Student: The target is a DUF2147 domain-containing protein from Sphingobacteriaceae: MNATVITLFLCLFTSQTKIVEPKTPANLILGKWMSTQKNLIVEVYREDNEFRAKVFWFSDKDNTSKPMASRTDWRNPDENLRKRKLLGMDILKDLQYNSESKRWEDGLIYDPVSGREWSSVAYFDDQGNLKVKGYWHFEFISKTLTFSKIGS

The starting design is a 72-residue minibinder: SIYDQIMAEFRQVLEENKGSKERQVAAAEQFRRNVEEDYQAFLNDGDPTEEKINQFKAALAELDKEVAKVKQ

The predicted pose of the binder on its target:
Amino acid sequence: MNATVITLFLCLFTSQTKIVEPKTPANLILGKWMSTQKNLIVEVYREDNEFRAKVFWFSDKDNTSKPMASRTDWRNPDENLRKRKLLGMDILKDLQYNSESKRWEDGLIYDPVSGREWSSVAYFDDQGNLKVKGYWHFEFISKTLTFSKIGS
Amino acid sequence: SIYDQIMAEFRQVLEENKGSKERQVAAAEQFRRNVEEDYQAFLNDGDPTEEKINQFKAALAELDKEVAKVKQ
Repeated sequence: MNATVITLFLCLFTSQTKIVEPKTPANLILGKWMSTQKNLIVEVYREDNEFRAKVFWFSDKDNTSKPMASRTDWRNPDENLRKRKLLGMDILKDLQYNSESKRWEDGLIYDPVSGREWSSVAYFDDQGNLKVKGYWHFEFISKTLTFSKIGS
Repeated sequence: SIYDQIMAEFRQVLEENKGSKERQVAAAEQFRRNVEEDYQAFLNDGDPTEEKINQFKAALAELDKEVAKVKQ
């Protein structure tokens, strides 16, 4: 009788699973996201009443002589920003959640390879992946990056 | 379709500039340039299907005609 009670108690402790809490629609974007090419992780966070994303990790396999931590934003048109590290810099900013469209809209995405900024929107596909569009003048003429959630 | 979306946006641009031929001409010319720029970016970064490319080409050709009409 005592061994059975102890076993049940231990099963209850070992069966405790991660509780999935309801999220507000706007906050579903928060956290770390891995690109489908598996070469970029961004962290989406909230600051100053907007959503932003910063570079958390990126692959440096394209040039092993320049490790990830040493790479800078040297192509930035603002010379005061050229020495900043790519690691930890913002690449998405100004995103505002629109509850009617269920999208994060009016954002900007920065491409450190070209030193250019693009208009941006973000939204979930039917499988829960994060889509981030970059476009110049028309949203329907765009390039889309796809990310899957990592961790929480 | 991309063609229909481009032409719908063009019509809205003209309507928003109703009442000024000078503004309609400037807006129509800028719209044509914007579509061309976005198309070139799409080609380089989007890897589009042949059907979408043909729709862009058709829209750009139609915009050339429509811009000429606005200038008359």

All structures and binding outcomes here are predicted, not measured.

Does the N34T design gain or lose affinity compared with the start?

Tutor: It loses predicted affinity. The binder's N34, on helix 2, rests against the target's H137 and F138. With threonine, the binder cannot be placed reliably, so the cause is unclear.

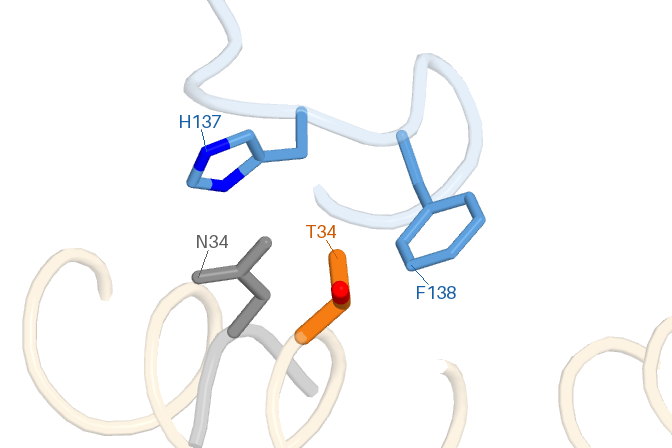
N34T beside target H137 and F138, with the old side chain gray, the new one orange and target residues blue. Dashes in these pictures mark polar contacts in a single prediction; the discussion ignores those that don't recur across predictions.

Student: Would F31Y make the binder better?

Tutor: Probably not; the prediction looks worse. F31, on helix 2, lies against target F138. An added hydroxyl may suit that greasy contact poorly, though the variant has no dependable pose to confirm it.

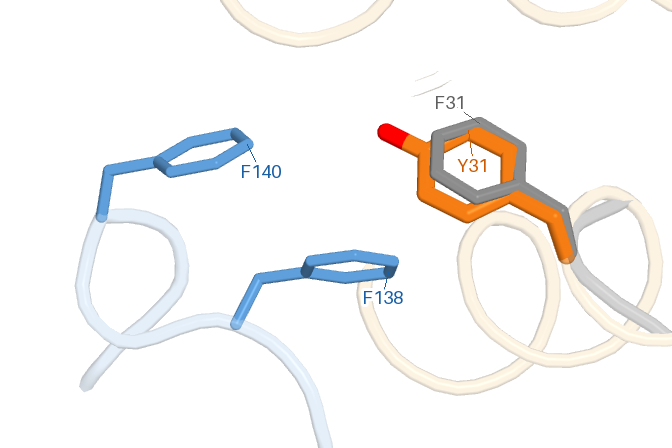
F31Y, laid onto the earlier design's pose, near target F138 and F140.

Student: Is E9W an upgrade for binding?

Tutor: No, it's a predicted downgrade. E9, on helix 1, has no lasting contact with the target, and the tryptophan design docks too uncertainly to explain the loss.

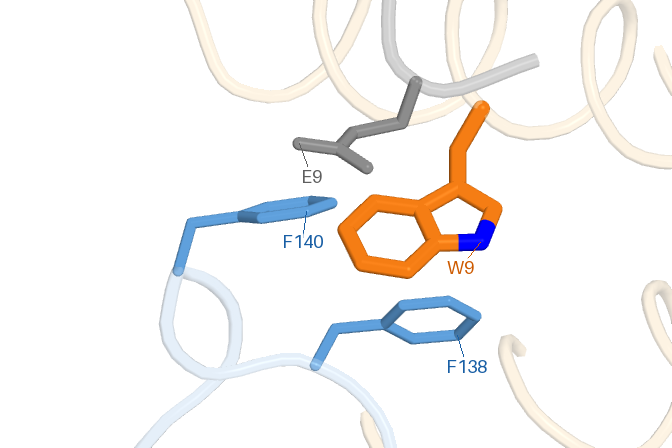
E9W with target F138 and F140.

Student: What is the expected outcome of E9K, F42Y and D45Y together?

Tutor: Greatly improved predicted binding, making this the running best. K9 reaches target F140. On helix 2, position 42 gives up target I141, while position 45 trades target K143 for S114, R116 and W118. A ring plausibly suits W118, but no single mutation can take the credit.

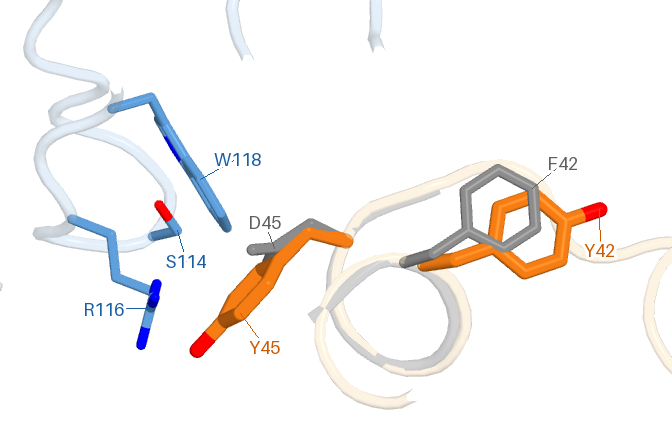
D45Y and F42Y near target S114, R116 and W118, with the old binder laid onto the new pose.

Student: Does Y45T improve or worsen that design's binding?

Tutor: It's predicted to worsen it. Threonine makes a backbone hydrogen bond to target K143 but loses the tyrosine's contacts with S114, R116 and W118, probably because it is too short.

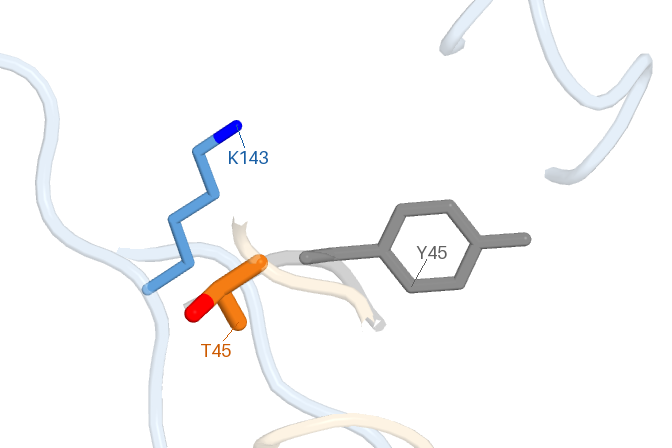
Y45T near target K143, with the old binder laid onto the new pose.

Student: Does A41F gain or lose affinity against the running best?

Tutor: It gains a great deal of predicted affinity and becomes the running best. A41, on helix 2, touches only target W118. Phenylalanine also reaches Y135, W136, S142 and K143, apparently filling space that a methyl leaves empty. The binder's Y45 also exchanges its packing against target S114 and R116 for hydrogen bonds to D111 and S114.

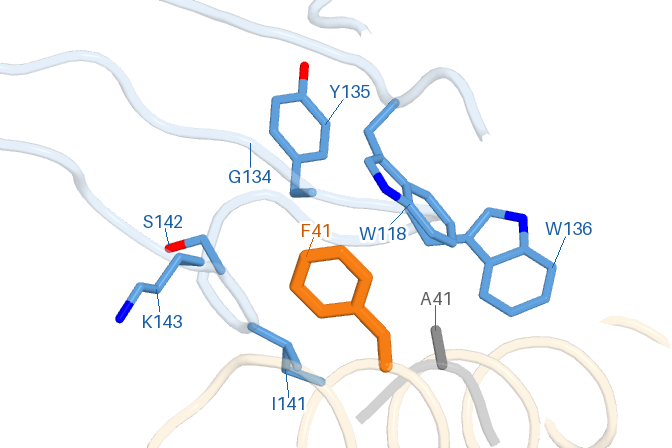
A41F among target W118, G134, Y135, W136, I141, S142 and K143.

Student: Would F56I make the binder better?

Tutor: Probably not; modelled binding looks worse. F56, on helix 3, leans on target I141, which the smaller isoleucine only grazes. Being hydrophobic seems insufficient without the ring's reach.

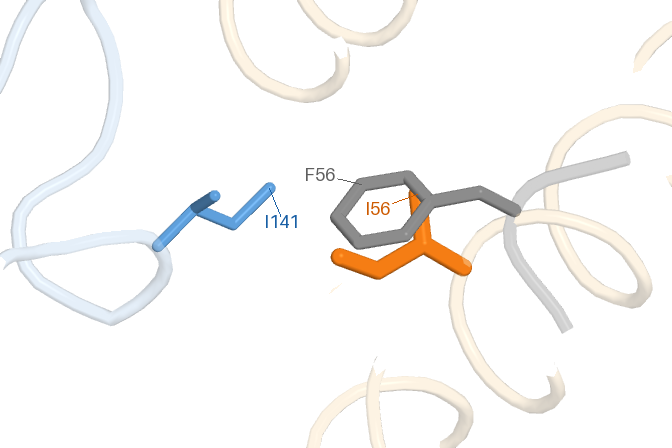
F56I beside target I141.

Student: Is combining I2L, Q12E and F41W an upgrade?

Tutor: No, it's a predicted downgrade. On helix 1, L2 meets target F140 more fully than isoleucine does, and position 12 stays out of steady contact. W41 adds target G134 and I141, but the binder's Y45 loses its hydrogen bonds to target D111 and S114. The larger ring may displace its neighbour, though that mutation isn't isolated.

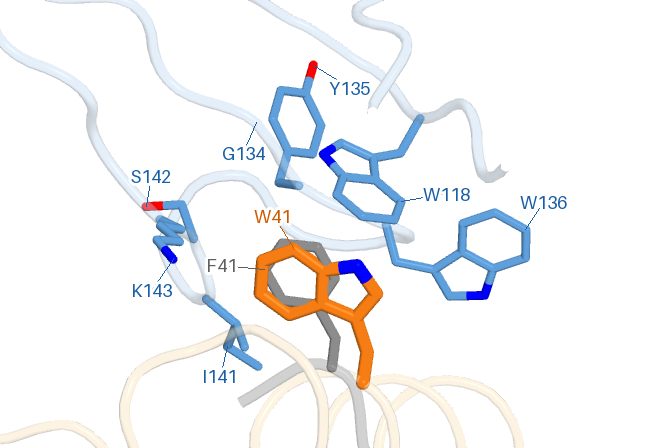
F41W among target W118, G134, Y135, W136, I141, S142 and K143.

Student: What should I expect from Q5K, N34D and V70A?

Tutor: Predicted binding is about unchanged, so the running best stays. Position 5, on helix 1, still touches target F140. D34, shaped much like asparagine, keeps target H137 and F138. Position 70, on helix 3, has no stable target contact either way.

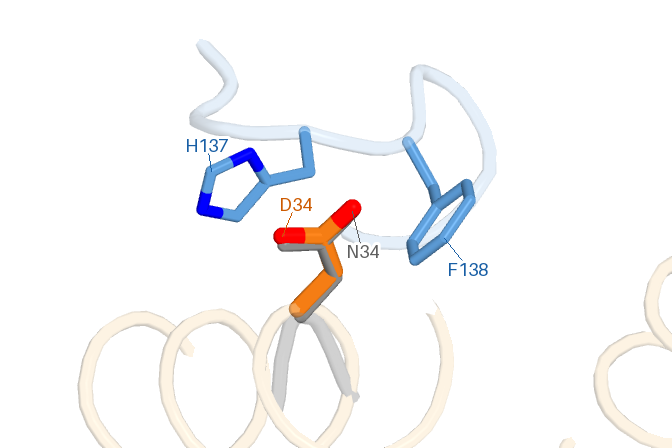
N34D beside target H137 and F138.

Student: Can you tell me whether Y45N improves or worsens binding?

Tutor: It worsens predicted binding. Y45 hydrogen-bonds to target D111, S114 and W118 and lies against W118 and K143. Asparagine is polar but seemingly too short, only brushing those last two.

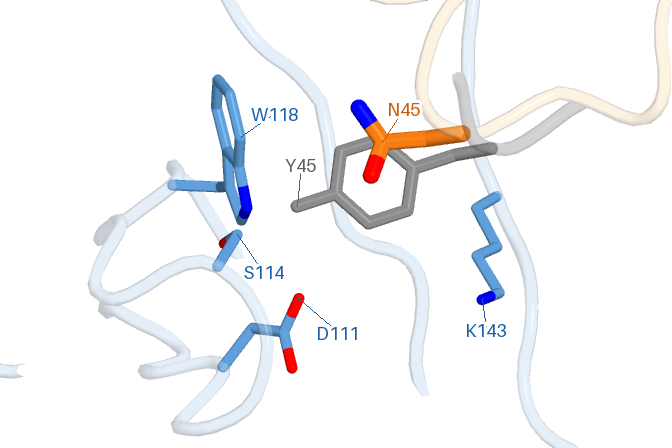
Y45N with target D111, S114, W118 and K143.

Student: Does Q5E gain or lose affinity?

Tutor: Neither; computed affinity is about conserved, and Q5 stays. Glutamate meets target F140 as glutamine and lysine do, suggesting that charge matters little here.

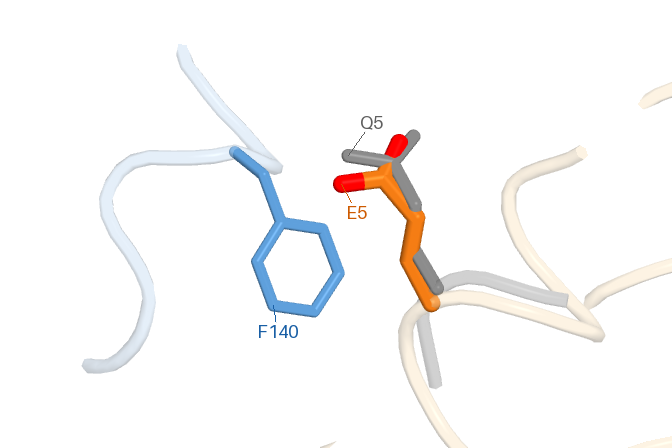
Q5E beside target F140.

Student: Would I6W, E37Y and D38Y make the binder better?

Tutor: Probably not; the prediction looks far worse. In the running best, I6 on helix 1 touches target F140. On helix 2, E37 contacts target W136 and hydrogen-bonds to H137, while D38 hydrogen-bonds to the target backbone at H137 and F138. Bulky rings could disrupt that close polar fit, but no trustworthy pose emerges to assign blame.

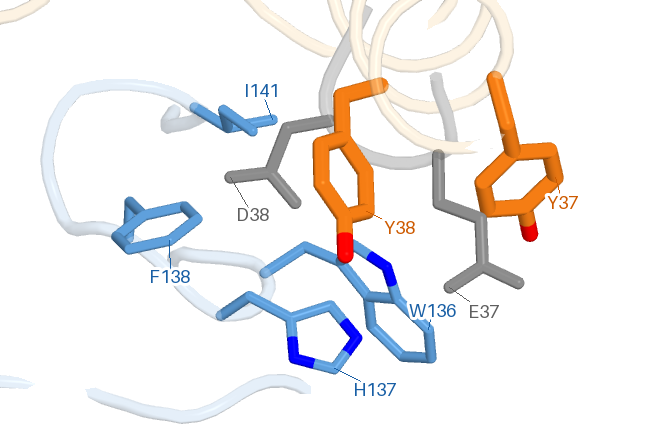
D38Y and E37Y with target W136, H137, F138 and I141.

Student: Is Y45D an upgrade over the running best?

Tutor: No, it's a large predicted downgrade. Aspartate still touches target W118 but loses the tyrosine's hydrogen bonds and puts a negative charge near target D111. Repulsion probably compounds the loss of the ring.

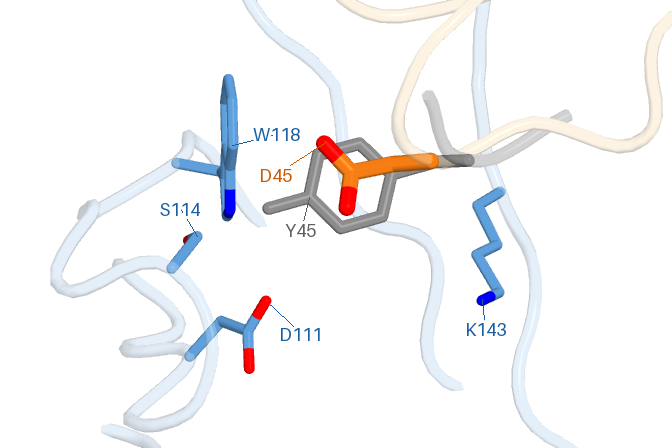
Y45D with target D111, S114, W118 and K143.

Student: What is the expected outcome of N34Y, F41W and A61K?

Tutor: Diminished binding is expected. Y34 keeps target H137 and F138, W41 adds target G134, and position 61 on helix 3 has no persistent target contact. However, the binder's V35 and D38 lose their packing against target F138, and Y45 loses its bond to target D111. Either larger ring might shift helix 2.

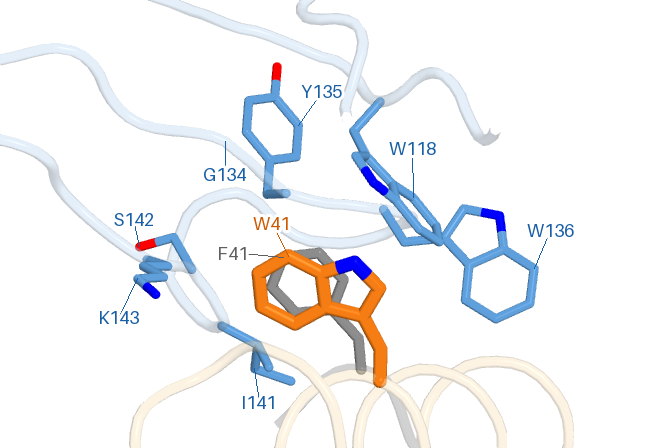
F41W with target W118, G134, Y135, W136, I141, S142 and K143.

Student: Does Y45V improve or worsen binding?

Tutor: It's predicted to worsen it. Valine keeps contact with target W118 and K143, but its side chain cannot replace the tyrosine's hydrogen bonds. A small hydrophobic group appears insufficient.

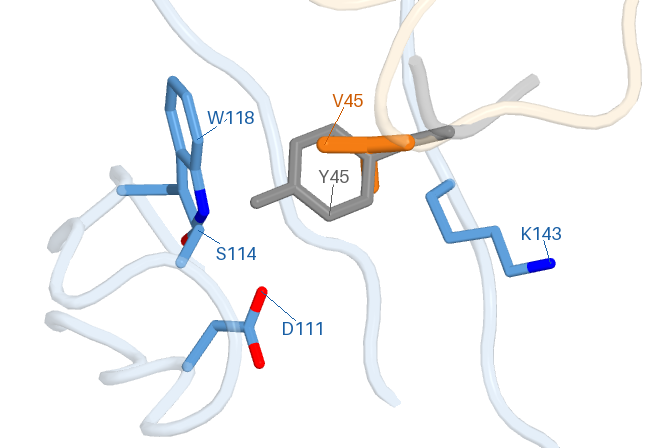
Y45V with target D111, S114, W118 and K143.

Student: Does I6Y gain or lose affinity?

Tutor: Predicted affinity falls sharply. Tyrosine extends the contact from target F140 to F138 and I141, and the binder's N34 gains hydrogen bonds to target H137. Yet target F138 loses its packing with binder N34 and V35 and its backbone bond to D38. The ring may push the target loop out of position, so added contacts need not help.

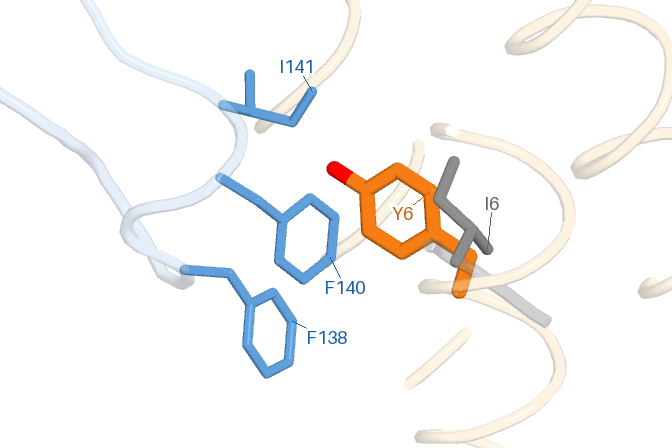
I6Y beside target F138, F140 and I141.

Student: Would N34Y, F41W and Y45F make the binder better?

Tutor: Probably not; modelled binding looks worse. Y34 retains target H137 and F138, and W41 again adds target G134. F45 sits against target S114 and W118 without the tyrosine's hydrogen bonds. The missing hydroxyl, the extra bulk or both could be responsible.

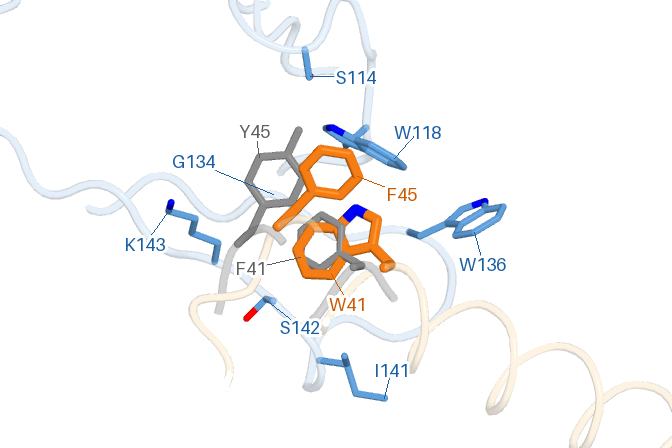
F41W and Y45F among target S114, W118, G134, W136, I141, S142 and K143.

Student: Is combining Q5A, Y45F and K65E an upgrade?

Tutor: No, it's a predicted downgrade. A5 still meets target F140, and position 65 on helix 3 makes no consistent target contact. F45 again touches target S114 and W118 but forfeits the hydrogen bonds. That points to the hydroxyl, although the other mutations may contribute.

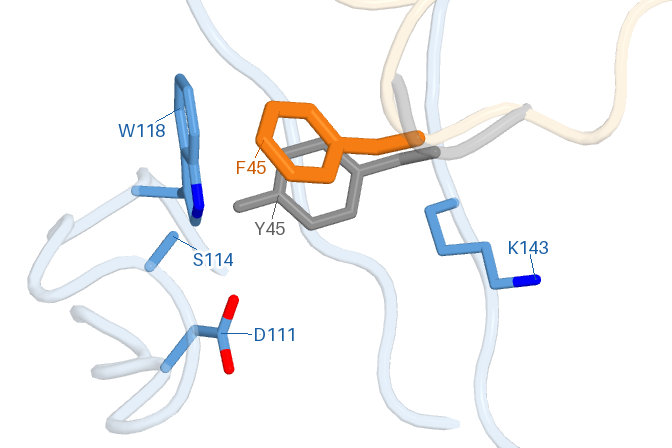
Y45F with target D111, S114, W118 and K143.

Student: Which design is best overall?

Tutor: The one carrying E9K, A41F, F42Y and D45Y: SIYDQIMAKFRQVLEENKGSKERQVAAAEQFRRNVEEDYQFYLNYGDPTEEKINQFKAALAELDKEVAKVKQ

It is predicted to bind far better than the start, with a confidently modelled interface.

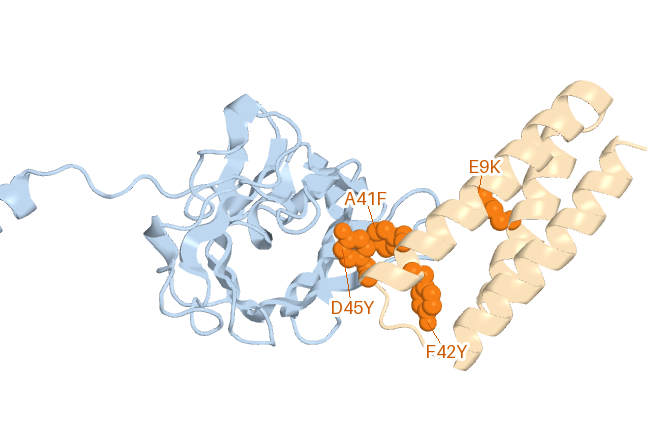
The whole final complex, with the target pale blue, the binder pale orange and side chains that differ from the start as orange spheres.

Student: What does this target want from a binder?

Tutor: The predictions favor two aromatic residues on helix 2. Phenylalanine at 41 fits among target W118, Y135, W136, S142 and K143. Tyrosine at 45 offers a ring for target W118 and a hydroxyl suited to D111 and S114.

They also favor a close hold on the target's loop from W136 to I141. The binder's E37 and D38 supply hydrogen bonds, while I6, F31, V35 and F56 supply hydrophobic contact. Its N34 and K9 also meet target F138, and position 5 tolerates either charge.

They disfavor short side chains at binder position 45, especially aspartate, along with tyrosine at 6 or 31, tryptophan at 9, threonine at 34 and isoleucine at 56. Tryptophan at 41 and tyrosine at 34, 37 or 38 also look unfavorable, though only in designs that carry other mutations.